User: The target is the NTR domain of mouse secreted frizzled-related protein 2.

Target sequence: CEACKTKNEDDNDIMETLCKNDFALKIKVKEITYINRDTKIILETKSKTIYKLNGVSERDLKKSVLWLKDSLQCTCEEMNDINAPYLVMGQKQGGELVITSVKRWQKGQREFKRISRSIRKLQC

Starting nanobody: QLQLVESGGGLVQAGGSLRLSCTASGSTLLIGWFRQGPGKEREFVAVIDLNEDKTYYVDSVKGRFTISRDNAKNTLYLQMNSLKSEDTAVYYCAARNGPNVFWGYWGKGTRVTVSS

Predicted complex (target, then binder):
Amino acid sequence: CEACKTKNEDDNDIMETLCKNDFALKIKVKEITYINRDTKIILETKSKTIYKLNGVSERDLKKSVLWLKDSLQCTCEEMNDINAPYLVMGQKQGGELVITSVKRWQKGQREFKRISRSIRKLQC
Amino acid sequence: QLQLVESGGGLVQAGGSLRLSCTASGSTLLIGWFRQGPGKEREFVAVIDLNEDKTYYVDSVKGRFTISRDNAKNTLYLQMNSLKSEDTAVYYCAARNGPNVFWGYWGKGTRVTVSS
Repeated sequence: CEACKTKNEDDNDIMETLCKNDFALKIKVKEITYINRDTKIILETKSKTIYKLNGVSERDLKKSVLWLKDSLQCTCEEMNDINAPYLVMGQKQGGELVITSVKRWQKGQREFKRISRSIRKLQC
Repeated sequence: QLQLVESGGGLVQAGGSLRLSCTASGSTLLIGWFRQGPGKEREFVAVIDLNEDKTYYVDSVKGRFTISRDNAKNTLYLQMNSLKSEDTAVYYCAARNGPNVFWGYWGKGTRVTVSS
């Protein structure tokens, strides 16, 4: 499960990861459902913070749906807290928003402060 | 909170068969089996999607293992045939029971040892 294995430790790695993805969001999960081998993640509508959009419209985000592909084998402990917010990054694929990276949001953590600053200055 | 209790593990000779059971204390949406061999990471074995009545298996057990459920007894089974030494592991029952929990419920495990 590659989405749960992201390890971005320095500023250059963070910027490279941000540039490879079409969106970066702070979210809370409302509901998780399964469709075939994939996981459909429905977001809380009032909890979205947008850090990056590239080719992703706000209308796409109003659907409040993210996908985790081929996810049945994922034990992804990062997403096991029902009330936690998450930092998710991903790509738009075939009209769907597909997660490529997920991390639990921890206020005040140095990594997330650097990500927030880097996103505001991001030029790809 | 959902509780999962495994049983049916033991020592069996290669080529033999064993049936594992998992009793759940409540309803589940997705339930299945994972295993952890000596010195290895926990890996997916088989899962049943109770809404779609669909099953999924890791390739290494296809044709040898069968996952099934008895709804009246709220019990999940894993029938393991043609066992190999590579199947030696602690087998865990796991479930998702709730709209926003991802594989949040685990049993204590039942040990399966396959001797040559």

All structures and binding outcomes here are computed predictions, not assay measurements.

What does L to S at position 30 of the binder do?

Advisor: The starting design has no reliable pose, so L30 has no assignable contacts. The variant is predicted to bind worse. It cannot be placed confidently either, leaving the loss unexplained. The start remains the reference, the design that further replacements build on and are compared with.

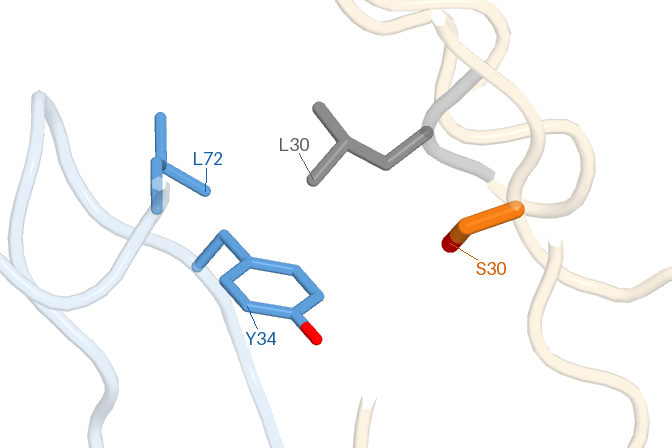
L to S at position 30, with the old side chain gray, the new one orange, and target Y34 and L72 blue. In every panel, a dashed line is a polar contact in that particular model; the text counts only contacts that most of the models share.

User: What about P to R at position 99 with F to L at position 102?

Advisor: Neither old residue has dependable contacts. This variant is predicted to bind better and becomes the reference. A pose emerges in which binder R99 and L102 form backbone-to-backbone hydrogen bonds with target I32 and M79, respectively. L102 also rests against target I32, Y34 and C76. Removing proline frees a backbone NH, and leucine may fit more easily than phenylalanine, but their contributions cannot be separated.

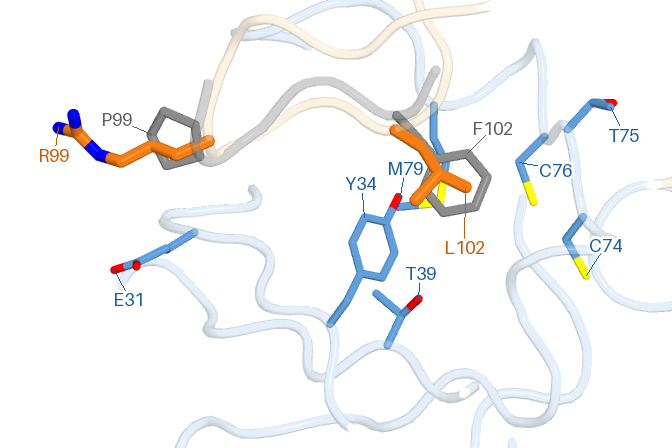
P to R at position 99 and F to L at position 102, near target Y34, C76 and M79.

User: And R to V at position 96, N to G at 100, V to I at 101 and L to V at 102?

Advisor: Binder R96 and L102 both touch target I32 and Y34, while N100 and V101 meet target I82. Predicted binding is worse, and the pose becomes uncertain. Shortening three contacting side chains may remove too much support.

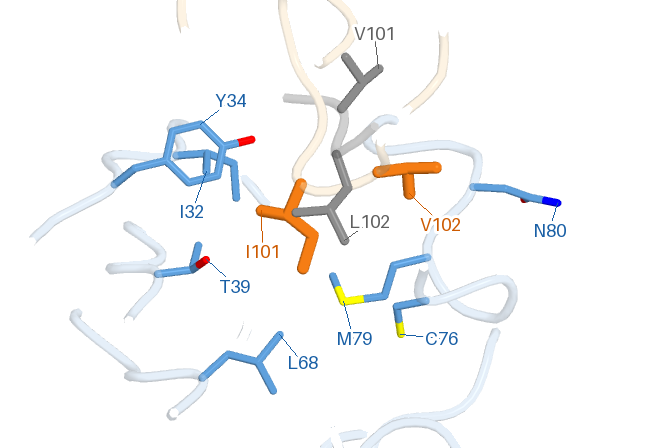
V to I at position 101 and L to V at position 102, with the old binder overlaid on the new pose near target I32 and M79.

User: How about D to F at position 49, R to L at 99, W to Y at 103 and G to H at 104?

Advisor: Binder D49 has no consistent partner, R99 bonds to target I32, and W103 and G104 only graze the target. The combination is predicted to bind worse, with no trustworthy pose to show why.

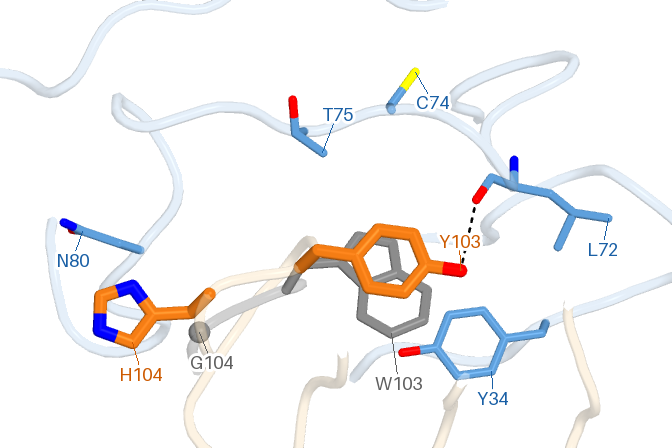
W to Y at position 103 and G to H at position 104, near target L72 and N80.

User: What happens with N to L at position 100 and L to S at 102?

Advisor: Binder N100 lies against target V29 and I82, and L102 against target I32, Y34 and C76. The prediction is worse binding, without a settled pose. Small, polar serine may be a poor substitute on that largely nonpolar patch, though either replacement could be responsible.

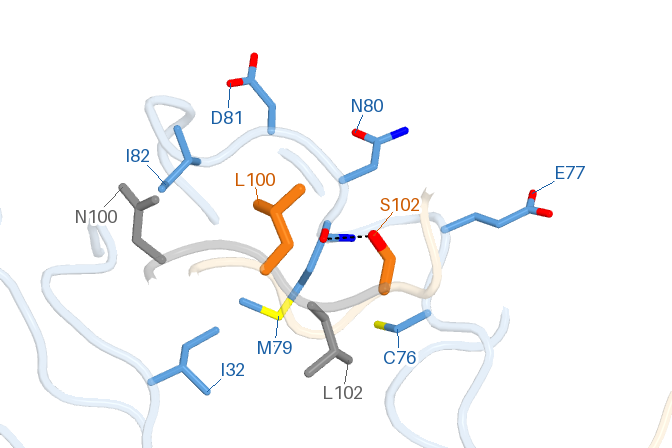
N to L at position 100 and L to S at position 102, near target I32, C76 and I82.

User: And V to I at position 101 alone?

Advisor: Binder V101 touches target I82. Isoleucine is predicted to bind better, and this variant becomes the reference. I101 reaches target V29, M79, I82 and Y86, so its extra carbon probably fills a hydrophobic pocket more completely. Elsewhere, binder W103 gains a hydrogen bond to the backbone of target L72, while R96 loses its hold on target I32.

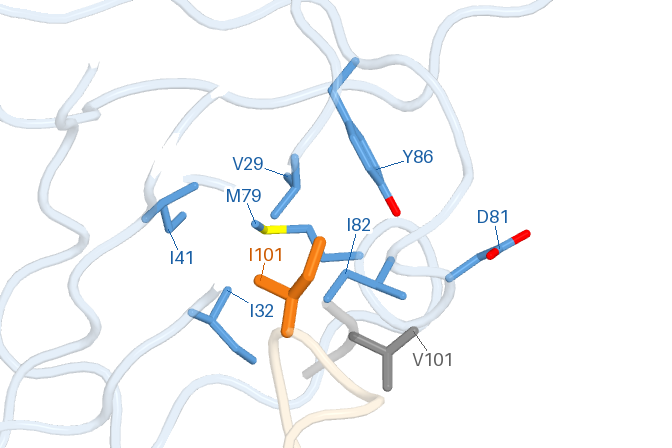
V to I at position 101, among target V29, M79, I82 and Y86.

User: What of Y to E at position 56, R to W at 96, I to M at 101 and G to T at 104?

Advisor: Binder Y56 contacts target N36, R37 and L72, and R96 contacts target Y34, T39 and S71. I101 occupies the pocket, and G104 brushes target N80. This variant is predicted to bind far worse. No reliable pose remains, plausibly because several contact patches change together.

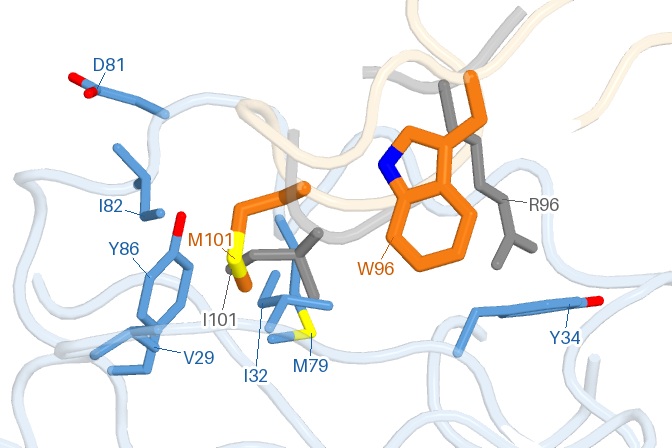
R to W at position 96 and I to M at position 101, near target Y34, M79 and I82.

User: How do T to A at position 28, I to M at 31, R to I at 96 and W to Y at 103 fare?

Advisor: Binder T28 and I31 make no lasting contact. R96 leans on target Y34 and hydrogen bonds to target T39 and S71, while W103 bonds to target L72. The variant is predicted to bind far better, and all four replacements enter the reference.

I96 keeps the Y34 contact without those hydrogen bonds, and Y103 both bonds to and packs against L72. Binder L30 and F34 gain contacts with target L72 and Q73, respectively, while A28 and M31 stay off the interface. Isoleucine may avoid burying a charge, and tyrosine may fit more snugly, but no replacement is isolated.

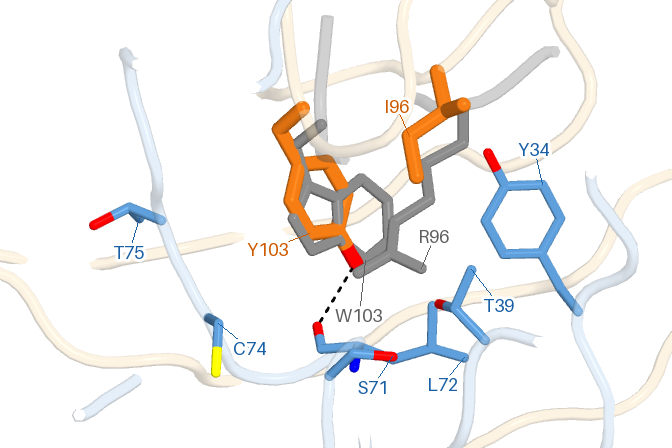
R to I at position 96 and W to Y at position 103, near target Y34 and L72.

User: What about L to V at position 30 and R to Y at 99?

Advisor: Binder L30 touches target Y34 and L72, and the R99 backbone now pairs with target I82. Predicted binding is about the same, so the reference stays. V30 and Y99 preserve those contacts, probably because valine is still hydrophobic and a backbone bond can accommodate different side chains.

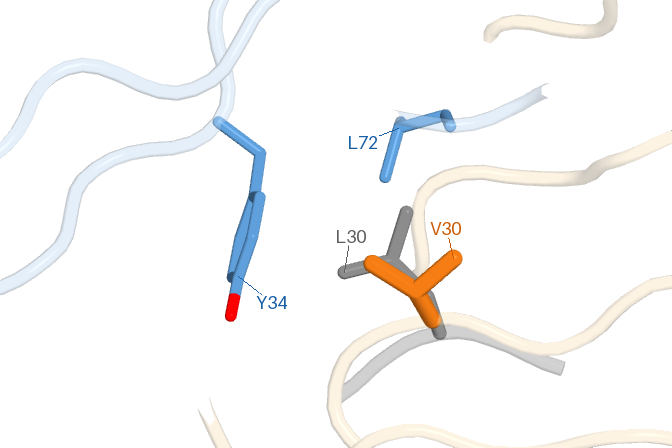
L to V at position 30, beside target Y34 and L72.

User: And I to L at position 101?

Advisor: Binder I101 nestles among target I32, M79, I82 and Y86. Leucine is predicted to bind worse. It retains these partners and adds target V29, so the pocket contacts do not explain the loss. Isoleucine's branching near the backbone may suit the loop better, and binder Y56 also loses its hydrogen bond to target N36.

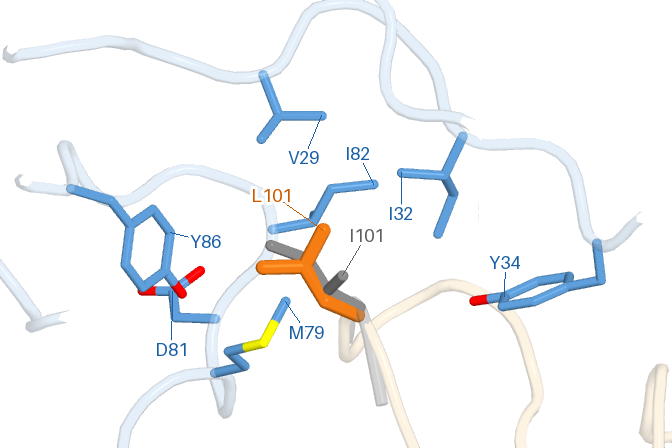
I to L at position 101, among target V29, I32, M79, I82 and Y86.

User: What comes of L to A at position 30, N to I at 51, N to G at 97 and G to R at 98?

Advisor: Binder L30 spans target Y34 and L72, G98 skims target I82, and neither asparagine has a regular partner. Binding is predicted to be worse. A30 scarcely reaches L72, and the other new residues add no contacts. Binder F44, V47 and Y56 also leave L72, so poorer coverage of that leucine may contribute.

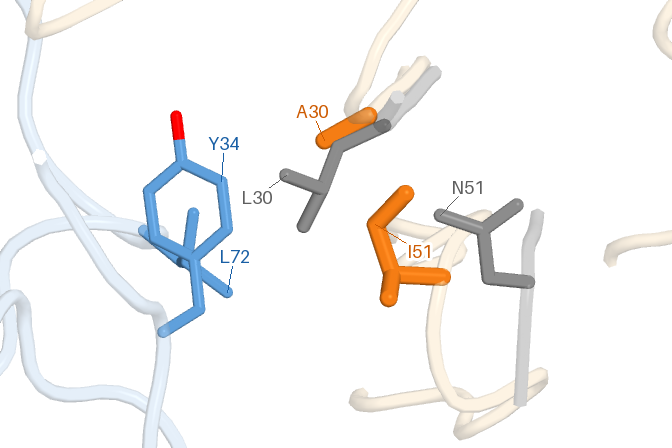
L to A at position 30 and N to I at position 51, with target Y34 and L72.

User: How about L to V at position 102 and Y to P at 103?

Advisor: Binder L102 touches target S71 and pairs with the backbone of target M79, while Y103 holds target L72. This pair is predicted to bind far worse, with no dependable pose. Proline removes the aromatic ring and hydroxyl and constrains the backbone, which may disrupt the loop.

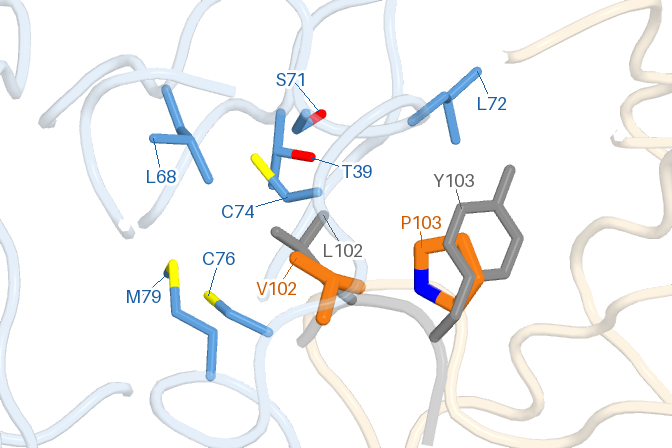
L to V at position 102 and Y to P at position 103, near target S71, L72 and M79.

User: And L to Y at position 50, R to T at 99, N to H at 100 and Y to W at 103?

Advisor: Binder L50 has no stable contact, while R99, N100 and Y103 meet target I82, N80 and L72, respectively. The result is worse predicted binding. Y50 adds no contact, T99 keeps the backbone bond, and H100 bonds to N80. W103 still bonds to L72 but no longer packs against it, one possible cause.

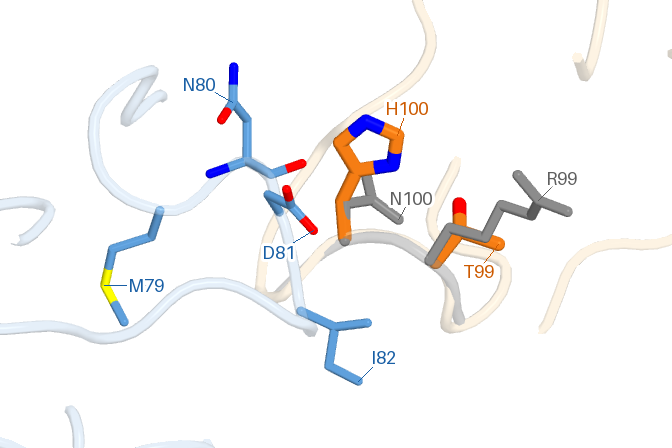
R to T at position 99 and N to H at position 100, near target N80 and I82.

User: What about G to R at position 98 with L to I at 102?

Advisor: Binder G98 grazes target I82, and L102 contacts target S71 and M79. Predicted binding is essentially unchanged, and the reference stays. R98 remains peripheral, while I102 keeps the backbone bond and adds target L68 and C76. Those gains may offset packing lost elsewhere around target L72.

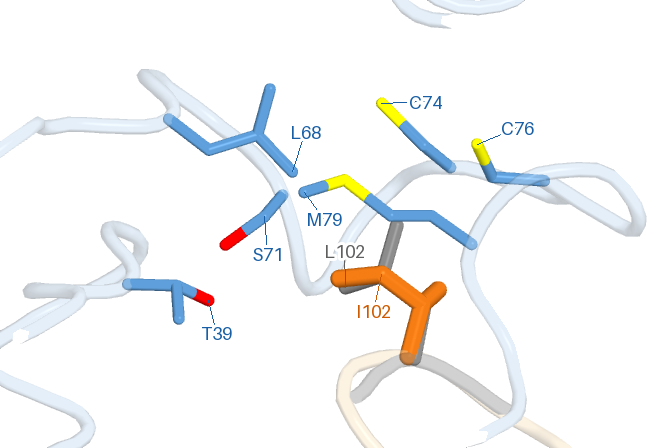
L to I at position 102, near target L68, S71, C76 and M79.

User: How do R to T at position 99, N to H at 100, L to V at 102 and Y to W at 103 compare?

Advisor: Binder R99 and L102 pair with the backbone at target I82 and M79, while N100 and Y103 touch target N80 and L72. This variant is predicted to bind worse. H100 and W103 keep their partners, but T99 and V102 lose the backbone bonds, suggesting a less securely seated loop.

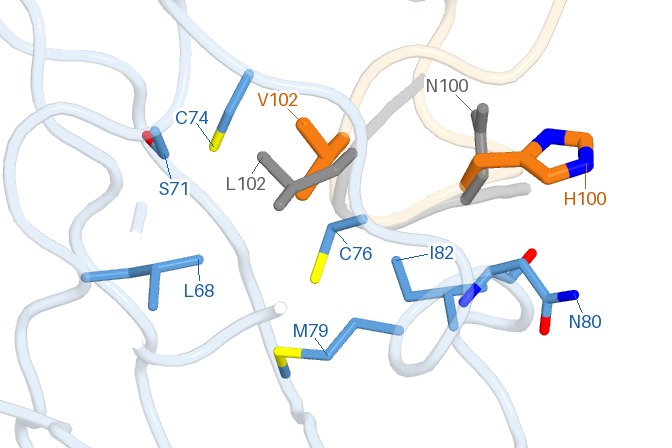
N to H at position 100 and L to V at position 102, near target C76, M79 and N80.

User: And T to P at position 55, R to T at 99, L to I at 102 and Y to P at 103?

Advisor: Binder T55 has no persistent contact, whereas R99, L102 and Y103 bond to target I82, M79 and L72, respectively. Far worse binding is predicted, and the pose is unresolved. Both variants with P103 fare this way, making it the likeliest cause, although neither isolates it.

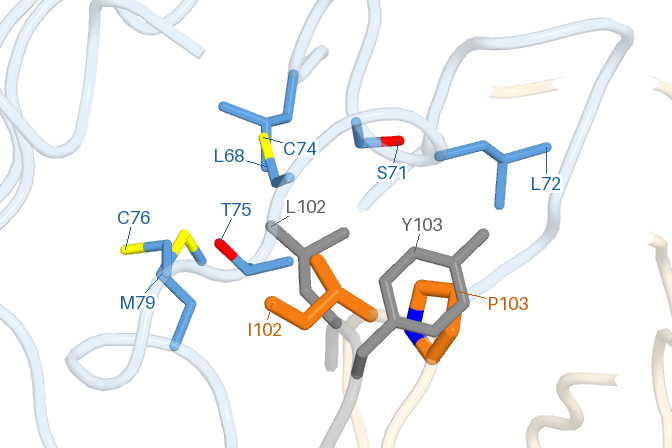
L to I at position 102 and Y to P at position 103, near target L72, C76 and M79.

User: What of I to R at position 96, R to G at 99, I to V at 101 and Y to W at 103?

Advisor: Binder I96 touches target Y34, R99 bonds to target I82, I101 fills the pocket, and Y103 covers target L72. The variant is predicted to bind far worse. R96 adds a hydrogen bond to target T39 and G99 keeps its backbone bond, but V101 loses target Y86 and Y34, and W103 loses its packing. Three earlier replacements are reversed here, and the added bond apparently cannot compensate.

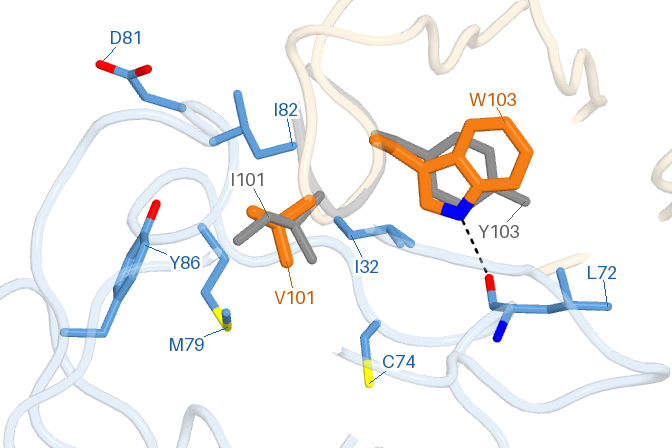
I to V at position 101 and Y to W at position 103, near target L72, I82 and Y86.

User: What happens with N to D at position 97 and G to R at 98?

Advisor: Binder N97 has no consistent partner, and G98 only brushes target I82. This variant is predicted to bind better and becomes the reference. D97 and R98 remain just as peripheral. Binder N100 gains a bond to target N80, and L102 packs against target M79, but both contacts also appear in variants that do not improve. The pair may steady the loop, though the contacts do not establish this.

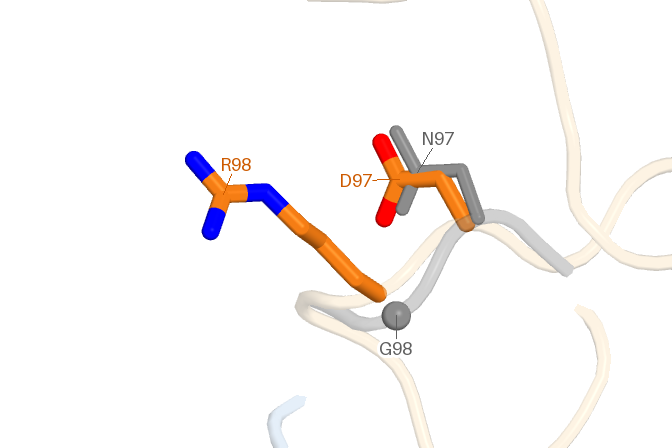
N to D at position 97 and G to R at position 98, with no target residue near enough to draw.

User: Which design is best overall, and what does this target want from a binder?

Advisor: The current reference has a confident modelled interface and is predicted to bind far better than the start.

Its sequence is: QLQLVESGGGLVQAGGSLRLSCTASGSALLMGWFRQGPGKEREFVAVIDLNEDKTYYVDSVKGRFTISRDNAKNTLYLQMNSLKSEDTAVYYCAAIDRRNILYGYWGKGTRVTVSS

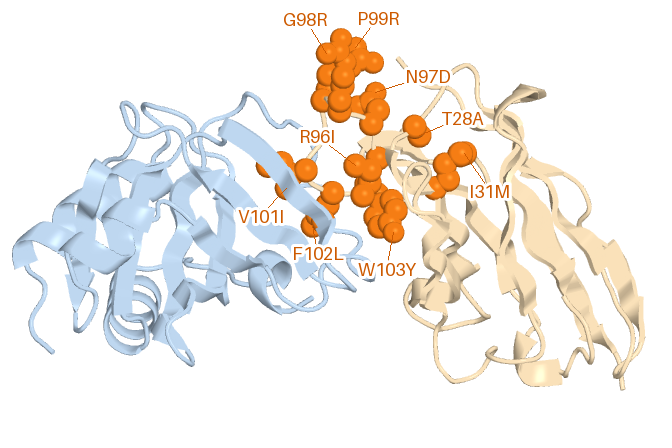
The final complex, with the target pale blue, the binder pale orange, and side chains that differ from the start as orange spheres.

The predictions favor hydrophobic packing supported by backbone hydrogen bonds. The clearest preference is isoleucine at binder position 101, among target I32, M79, I82 and Y86, where it beats both valine and leucine in single replacements.

Combined replacements point to isoleucine at 96 against target Y34, tyrosine at 103 against target L72, and leucine or valine at 30 touching both. Position 102 accepts leucine or isoleucine, pairing with the backbone of target M79. Position 99 bonds to target I82 through its backbone and appears less selective, while N100 bonds to target N80. D97 with R98 is favored, probably indirectly. Binder F34, F44, V47 and W106 cover target L72 through T75, and binder Y56 meets target N36 and R37.

The predictions argue against proline at 103, small side chains at 30 or 102, and restoring arginine at 96 or tryptophan at 103, though most of that evidence comes from several replacements made together.